# Mutating a nanobody against a WD40 repeat protein

The target is a WD40 repeat domain-containing protein from Nostocales, with the sequence: MVNSVAFSNDGRMLASGSYDKTIKLWEVATGKEICTLSHFAQVHSIAFSPDGNWLAAGDDRGNIKIWRRS

The starting nanobody, numbered sequentially and not by an antibody scheme, is: QVQLQESGGGLVQAGGSLRLSCAASGSTSSIIYTGWYRQAPGKEREQVAGITSRGRTFYADSVKGRFTISRDNDTVYLQMNSLKPEDTAVYYCAAIAISRYRSGSPNFYWGQGTQVTVSS

The predicted pose of the binder on its target:
């Protein structure tokens, strides 16, 4: 099964995958969307780095993309 | 829809304890996270503690070792020990749910808040 959500280690951010092949980042304290990341097939897995500055996601075709918080 | 009801707030002397409860009702099987947040006058709302549906917990540094979050079915508790005047705030329960209807998009739900006042 696809796991389309991940929490940062400090619990302050949530990453969620969408059927529209995007990943959205959310500020948990406010419910506000921080940004939308695109260019994936259906997302299987999402992970933050321990410090929360990097996000990695894998799709069902074996592609892995990495983003850095600016 | 998820509805959240906080209880357990009140007035307590510094060094004392309170236990907050957050009872969830409605579509509670969709909840993936429940958290406690607080807002003091003139300050931004901040995360205090959270717990995922799988039991992973999170704490703000300012409360580690003093506060404990736990879950029993649809009720999430915040045990607050060794309370300090700076813990004075309105405490809000919040839940994040993933709706099957809106696949992949979380919904955020908030309670109305319960006042905690810690006197010195």
């Amino acid at each position: 099964m696809v796991n389309s959500v991940a929490f940062s280690n400090d619990g302050r951010m949530l990453a969620s995958g969408s059927y529209d092949k995007t990943i959205k980042l959310w500020e948990v304290a406010t419910g506000k969307e921080i940004c939308t990341l695109s260019h994936f097939a259906q997302v299987h897995s999402i992970a933050f780095s321990p410090d929360g500055n990097w996000l990695a996601a894998g799709d069902d075709r074996g592609n892995i993309k990495i983003w850095r918080r600016s | 829809q998820v509805q959240l009801q906080e209880s357990g707030g009140g007035l307590v002397q510094a060094g004392g304890s309170l236990r907050l409860s957050c009872a969830a009702s409605g579509s509670t099987s969709s909840i993936i996270y429940t958290g406690w947040y607080r807002q003091a006058p003139g300050k931004e709302r901040e995360q205090v503690a959270g717990i995922t549906s799988r039991g992973r917990t999170f704490y703000a540094d300012s409360v580690k070792g003093r506060f404990t979050i736990s879950r029993d079915n649809d009720t999430v508790y915040l045990q607050m020990n060794s309370l300090k005047p700076e813990d004075t705030a309105v405490y809000y329960c919040a839940a994040i749910a993933i709706s099957r209807y809106r696949s992949g998009s979380p919904n955020f739900y908030w309670g109305q808040g319960t006042q905690v006042t810690v006197s010195s």

All the structures and outcomes below come from a prediction model rather than measurement, so real binding may differ.

## CDR2 and the target loop around N9

The first mutant combines R56Y and F58Y in CDR2 with I96W and S103A in CDR3, and it scores below the starting nanobody. Before the change, R56 hydrogen-bonds to the target's N9, and F58 lies against target residues F7, N9, D10 and G11. I96 meets the target's L14 and V28, while S103 only grazes its S18.

The model cannot place this mutant reliably, so there are no new contacts to compare. Tryptophan may be too bulky at 96, or the added hydroxyl may fit poorly at 58, but the mutations cannot be judged separately. The starting nanobody remains the parent sequence, meaning the best design so far and the one the next mutant is built on.

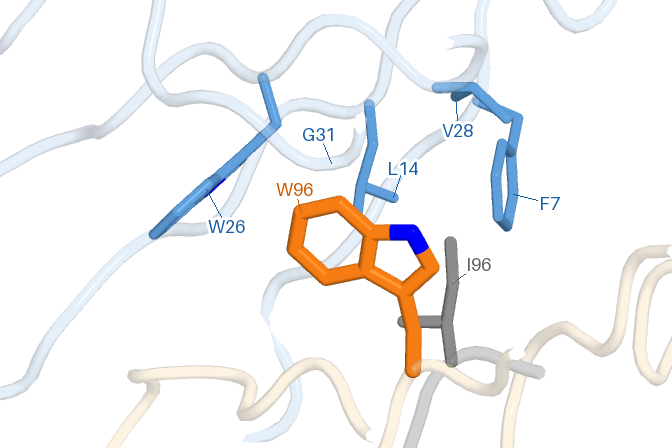
I96W near target residues F7, L14, W26 and V28, with the old side chain in gray, the new one in orange and the target's residues in blue. Only one of the repeated predictions is pictured each time, with dashes for its possible hydrogen bonds; the text goes by what most predictions agree on, which may be fewer bonds.

R56Q, alone in CDR2, ranks higher than the parent sequence. The arginine's hydrogen bond to the target's N9 goes away, and the glutamine makes only light contact with F7, S8 and N9 on the target. Those contacts do not explain the gain. One possibility is that a shorter, uncharged polar side chain is easier to accommodate beside this loop than a long, charged one. Either way, a modelled hydrogen bond is not always worth keeping, and R56Q is carried forward.

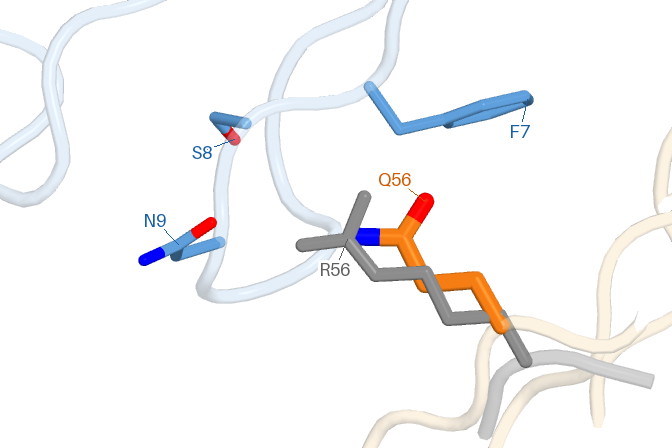
R56Q beside the target's F7, S8 and N9.

## CDR3 and the surface around target L14 and W26

With F108W, near the end of CDR3, predicted affinity increases. In the parent sequence, the phenylalanine rests against the target's W26, V28 and G31. Tryptophan keeps the W26 and G31 contacts and forms a hydrogen bond to the backbone of V28, although the binder's I96 loses its own contact with V28.

The likely advantage is that tryptophan offers both a broad aromatic face and a ring NH. It can cover a nonpolar patch while donating a hydrogen bond, which a phenylalanine ring cannot do. F108W joins the parent sequence.

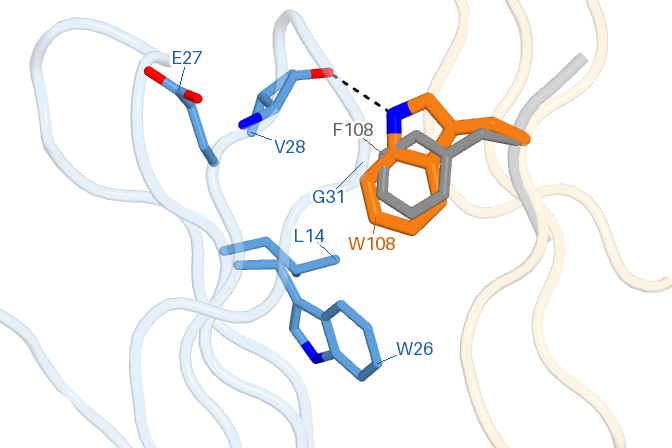
F108W among the target's L14, W26, E27, V28 and G31.

Next comes Y33L in CDR1 together with I96L, I98F and R102Q in CDR3, a set predicted to be strongly deleterious. In the parent sequence, Y33 contacts the target's F7 and V28, I96 sits against its L14, and I98 brushes its V5. R102 has no consistent partner. The mutant has no dependable binding geometry. Losing the ring at 33 or reshaping the side chains at 96 and 98 could spoil the fit to this hydrophobic surface, but the comparison cannot say which matters. None of the mutations is kept.

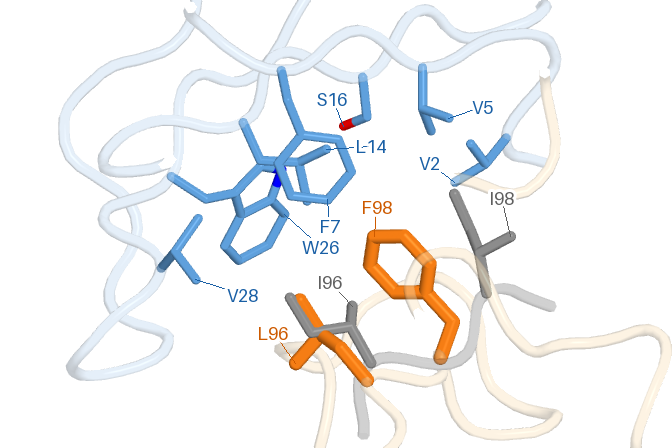
I98F and I96L, with target residues including V5, F7, L14 and V28.

P106Y, a single CDR3 mutation, scores far below the parent sequence. The proline nestles against the target's L14 and W26, and with tyrosine there the model no longer settles on a complex. Proline is compact and restricts the backbone, so tyrosine may both crowd the site and loosen the shape of the loop. P106 stays.

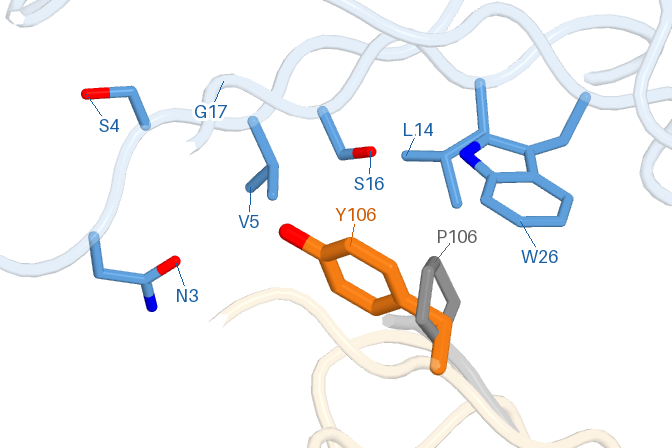
P106Y, with target residues including V5, L14, S16 and W26.

## Binder positions 54, 99 and 100

R54G in CDR2 is predicted to be neutral. Neither the arginine nor the glycine makes a persistent contact with the target, which probably explains why removing a whole charged side chain matters so little. The parent sequence keeps R54.

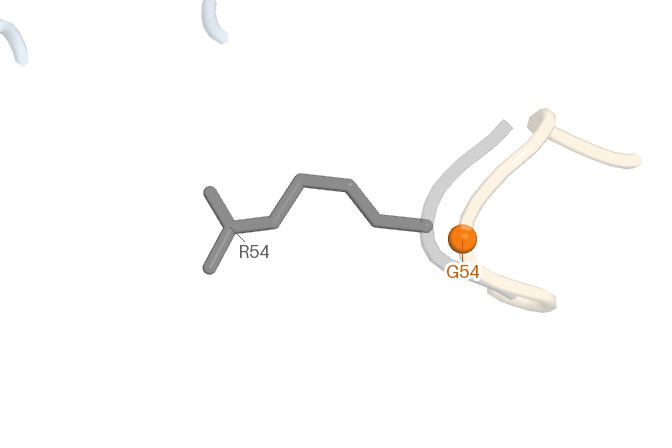
R54G, with no target residue near enough to be drawn.

The CDR3 pair S99E and R100Y ranks about level with the parent sequence. Position 99 stays clear of the target as either serine or glutamate. At 100, the arginine has no regular partner, whereas the tyrosine reaches the target's M1. That new contact brings no evident benefit, perhaps because a residue at the very end of a chain makes a poor anchor. The pair is not adopted.

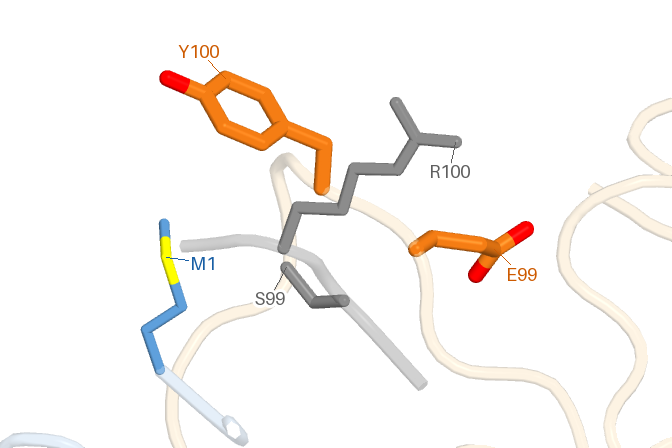
R100Y and S99E with the target's M1.

S99E by itself also leaves predicted affinity essentially unchanged. Again neither side chain engages the target, so the added negative charge appears to be tolerated without contributing anything. The parent sequence still carries only R56Q and F108W.

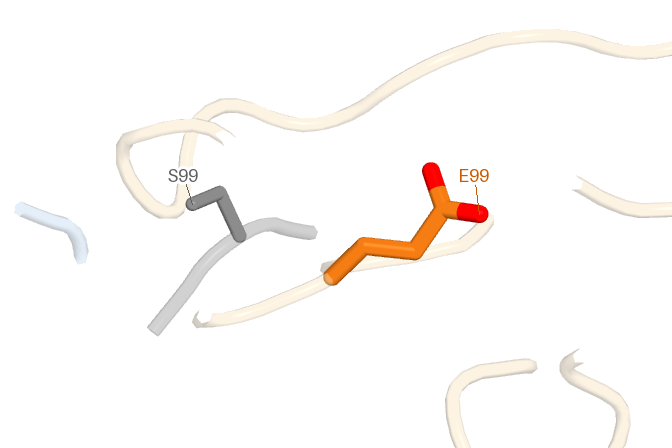
S99E, with no target residue within drawing range.

## CDR1, CDR3 and the target's N-terminal segment

Y33V in CDR1 makes the nanobody far less likely to bind, by the model. The tyrosine touches both F7 and V28 on the target, and the valine mutant cannot be positioned with any confidence. Valine is hydrophobic, but it is short and branched close to the backbone, so it probably cannot span those residues as the ring does. Y33 is retained. This single mutation also makes Y33L a plausible contributor to the earlier combined loss, without proving it.

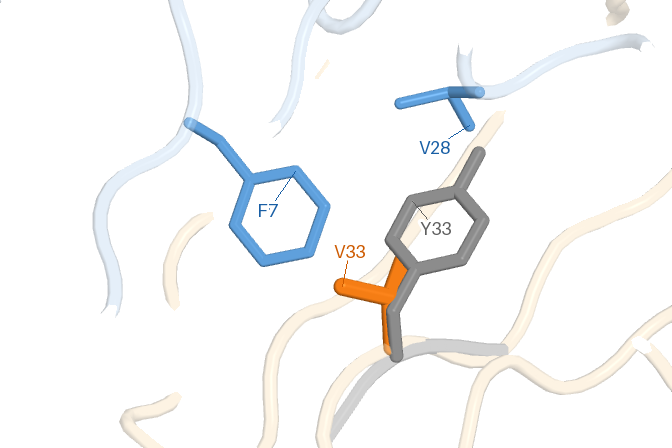
Y33V next to the target's F7 and V28.

A mutant with I98V, R100Y, G104A and N107R, all in CDR3, scores above the parent sequence. Where I98 only skims the target's V5, V98 rests on its V2. Y100 lies along the target's V2, N3 and S4, replacing an arginine that has no stable contact. A104 lightly touches the target's M1 and V2, whereas G104 has no lasting partner in this parent sequence. Position 107 stays out of contact before and after.

The surrounding contacts shift too. The binder's I96 picks up the target's F7, S105 picks up W26 and P106 picks up S16, while the binder's I32 loses L14. My reading is that CDR3 settles differently and holds the target's N-terminal segment more fully. It is tempting to credit R100Y, but that mutation is neutral when paired with S99E, so the gain belongs to the set. All four enter the parent sequence.

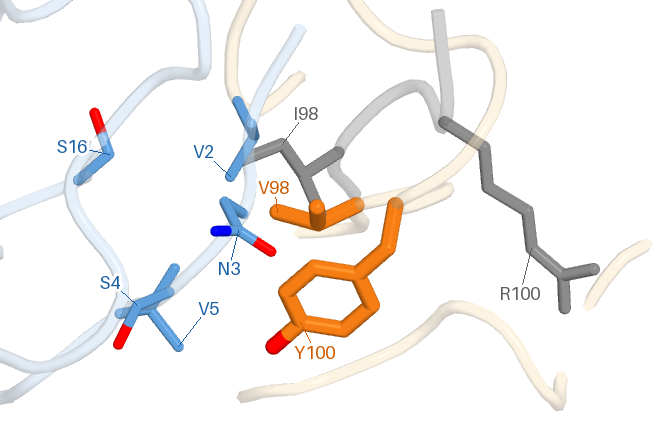
R100Y and I98V with the target's V2, N3, S4, V5 and S16.

Combining T52I and F58L in CDR2 with S103D and P106Y in CDR3 sharply decreases predicted affinity. Each of these positions has a role in the parent sequence. T52 and F58 share the target's F7, and F58 also covers its loop from N9 to G11. S103 now makes a backbone-to-backbone hydrogen bond with the target's V2, and P106 fits against its L14, S16 and W26.

No trustworthy complex emerges for the mutant, and it is dropped. P106Y is already strongly deleterious alone in an earlier parent sequence and could account for this result, so we learn little about the other three mutations.

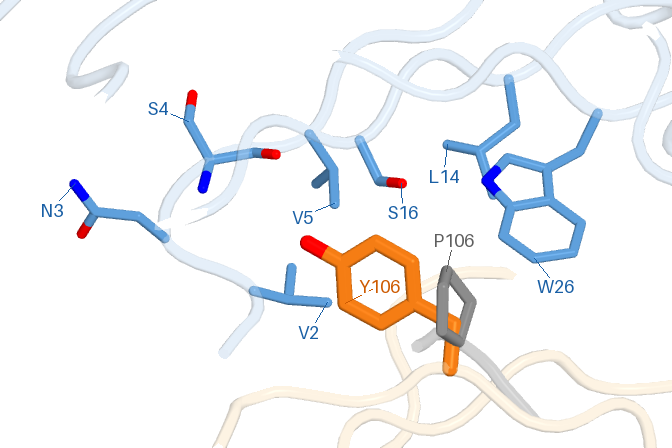
P106Y amid target residues including V2, L14, S16 and W26.

The mutant carrying Y33R in CDR1 plus I96L, Y100F and A104L in CDR3 ranks far lower than the parent sequence. The mutations affect Y33 on the target's F7 and V28, I96 on its F7 and L14, Y100 along V2 to S4, and A104 beside M1 and V2. The mutant's placement is too uncertain to read new contacts from it. Y33R is a reasonable suspect because it brings a charge to a nonpolar patch, but the lost hydroxyl at 100 or either new leucine could also contribute. The parent sequence is unchanged.

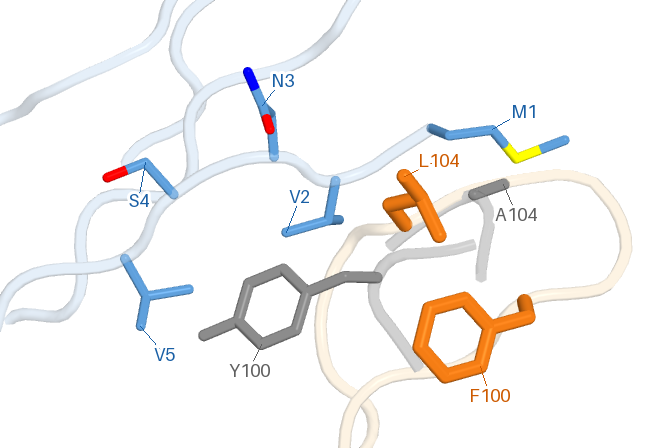
Y100F and A104L alongside target residues M1 through V5.

Y33V, now made in the parent sequence with the revised CDR3, is again predicted to be strongly deleterious. Y33 still bridges the target's F7 and V28, and valine again leaves the model without a clear binding mode. The extra CDR3 contacts apparently cannot make up for losing the tyrosine, so it stays.

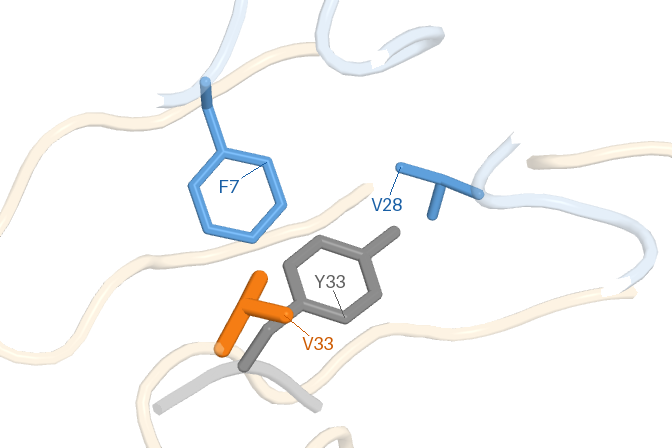
Y33V with target residues F7 and V28.

P106W in CDR3 scores far below the parent sequence. Proline's contacts with the target's L14, S16 and W26 give way to a complex the model cannot define, and the mutation is discarded. Tyrosine and tryptophan behave alike here, which suggests a site with little room or a loop that depends on proline's rigidity. No small replacement is tested, so the two explanations remain unresolved.

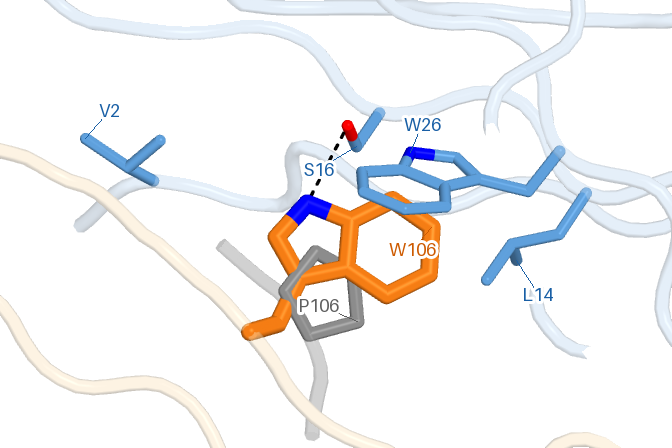
P106W near the target's V2, L14, S16 and W26.

## CDR1 and the patch around target F7

I32F in CDR1 together with S99E in CDR3 is predicted to be beneficial. Isoleucine contacts the target's V5 and F7, and phenylalanine keeps both while extending to its L14. E99, like the serine it replaces, stays off the target. Elsewhere, the binder's Y100 gains the target's V5, and Y101 forms a backbone-to-backbone hydrogen bond with V2 and a hydrogen bond to N3. The binder's I96 gives up its contact with F7.

The larger ring plausibly fills this hydrophobic patch better. Since S99E alone is neutral in an earlier parent sequence, I32F is the likelier cause, though it is never tested by itself. Both mutations are carried forward.

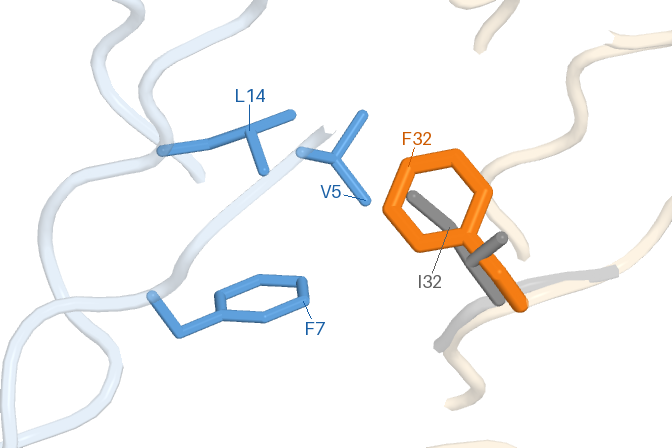
I32F beside the target's V5, F7 and L14.

With Y33D in CDR1 and S103A in CDR3, the model finds binding far less likely. In the parent sequence, Y33 lies against the target's F7 and V28, and S103 pairs with V2 through its backbone. The mutant has no reliable placement. Alanine can in principle keep a backbone hydrogen bond, whereas aspartate puts a short, charged group against nonpolar side chains. That points toward Y33D, in line with Y33V, although a contribution from S103A cannot be excluded. Neither is kept.

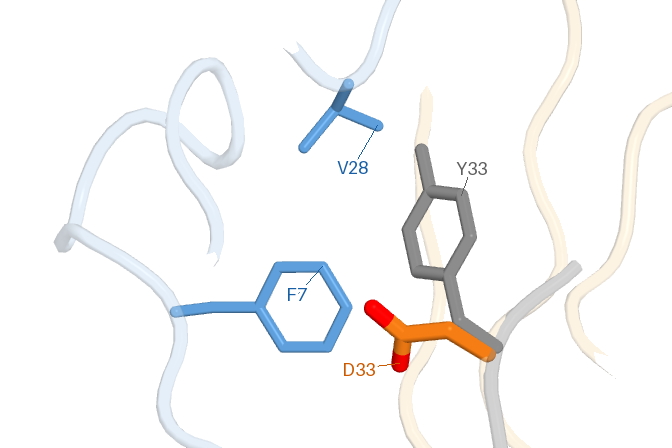
Y33D next to the target's F7 and V28.

## The interface as a whole

The best design carries I32F, R56Q, I98V, S99E, R100Y, G104A, N107R and F108W. It ranks far higher than the starting nanobody, and its interface is predicted with confidence.

Its sequence is: QVQLQESGGGLVQAGGSLRLSCAASGSTSSIFYTGWYRQAPGKEREQVAGITSRGQTFYADSVKGRFTISRDNDTVYLQMNSLKPEDTAVYYCAAIAVEYYRSASPRWYWGQGTQVTVSS

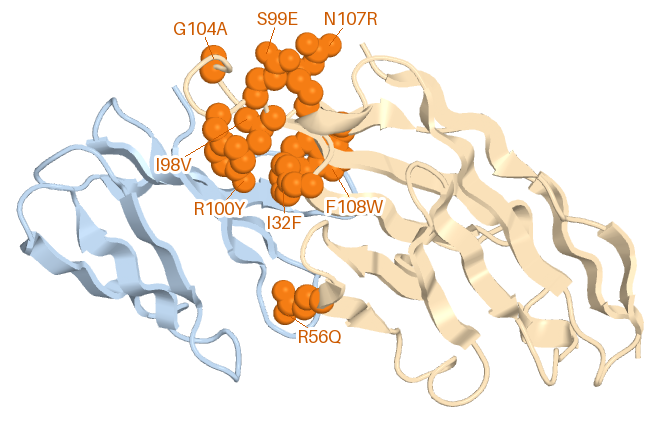
The whole final complex, with the target in pale blue, the binder in pale orange and the side chains that differ from the start as orange spheres.

The predictions favor a binder that covers the target's hydrophobic V5, F7, L14, W26 and V28 with well-placed aromatic rings. In this nanobody those are F32, Y33 and W108, the last of which also hydrogen-bonds to the target backbone. The smaller nonpolar I96 and P106 fill in around the target's L14. T52 and F58 flank its F7, while in the framework Q47 hydrogen-bonds to the backbone of G11, and Y37 and W110 meet A29. Apart from P106, these supporting positions are never varied alone, so their preferences are less certain.

Along the target's N-terminal segment, the model favors a CDR3 that combines side-chain packing from V98 and Y100 with backbone hydrogen bonds from Y101 and S103. It prefers glutamine to arginine at binder position 56 and appears indifferent to the mutations tried at 54 and 99. The changes it most clearly disfavors are replacing Y33, with the firmest evidence for valine, and putting a large aromatic side chain in place of P106.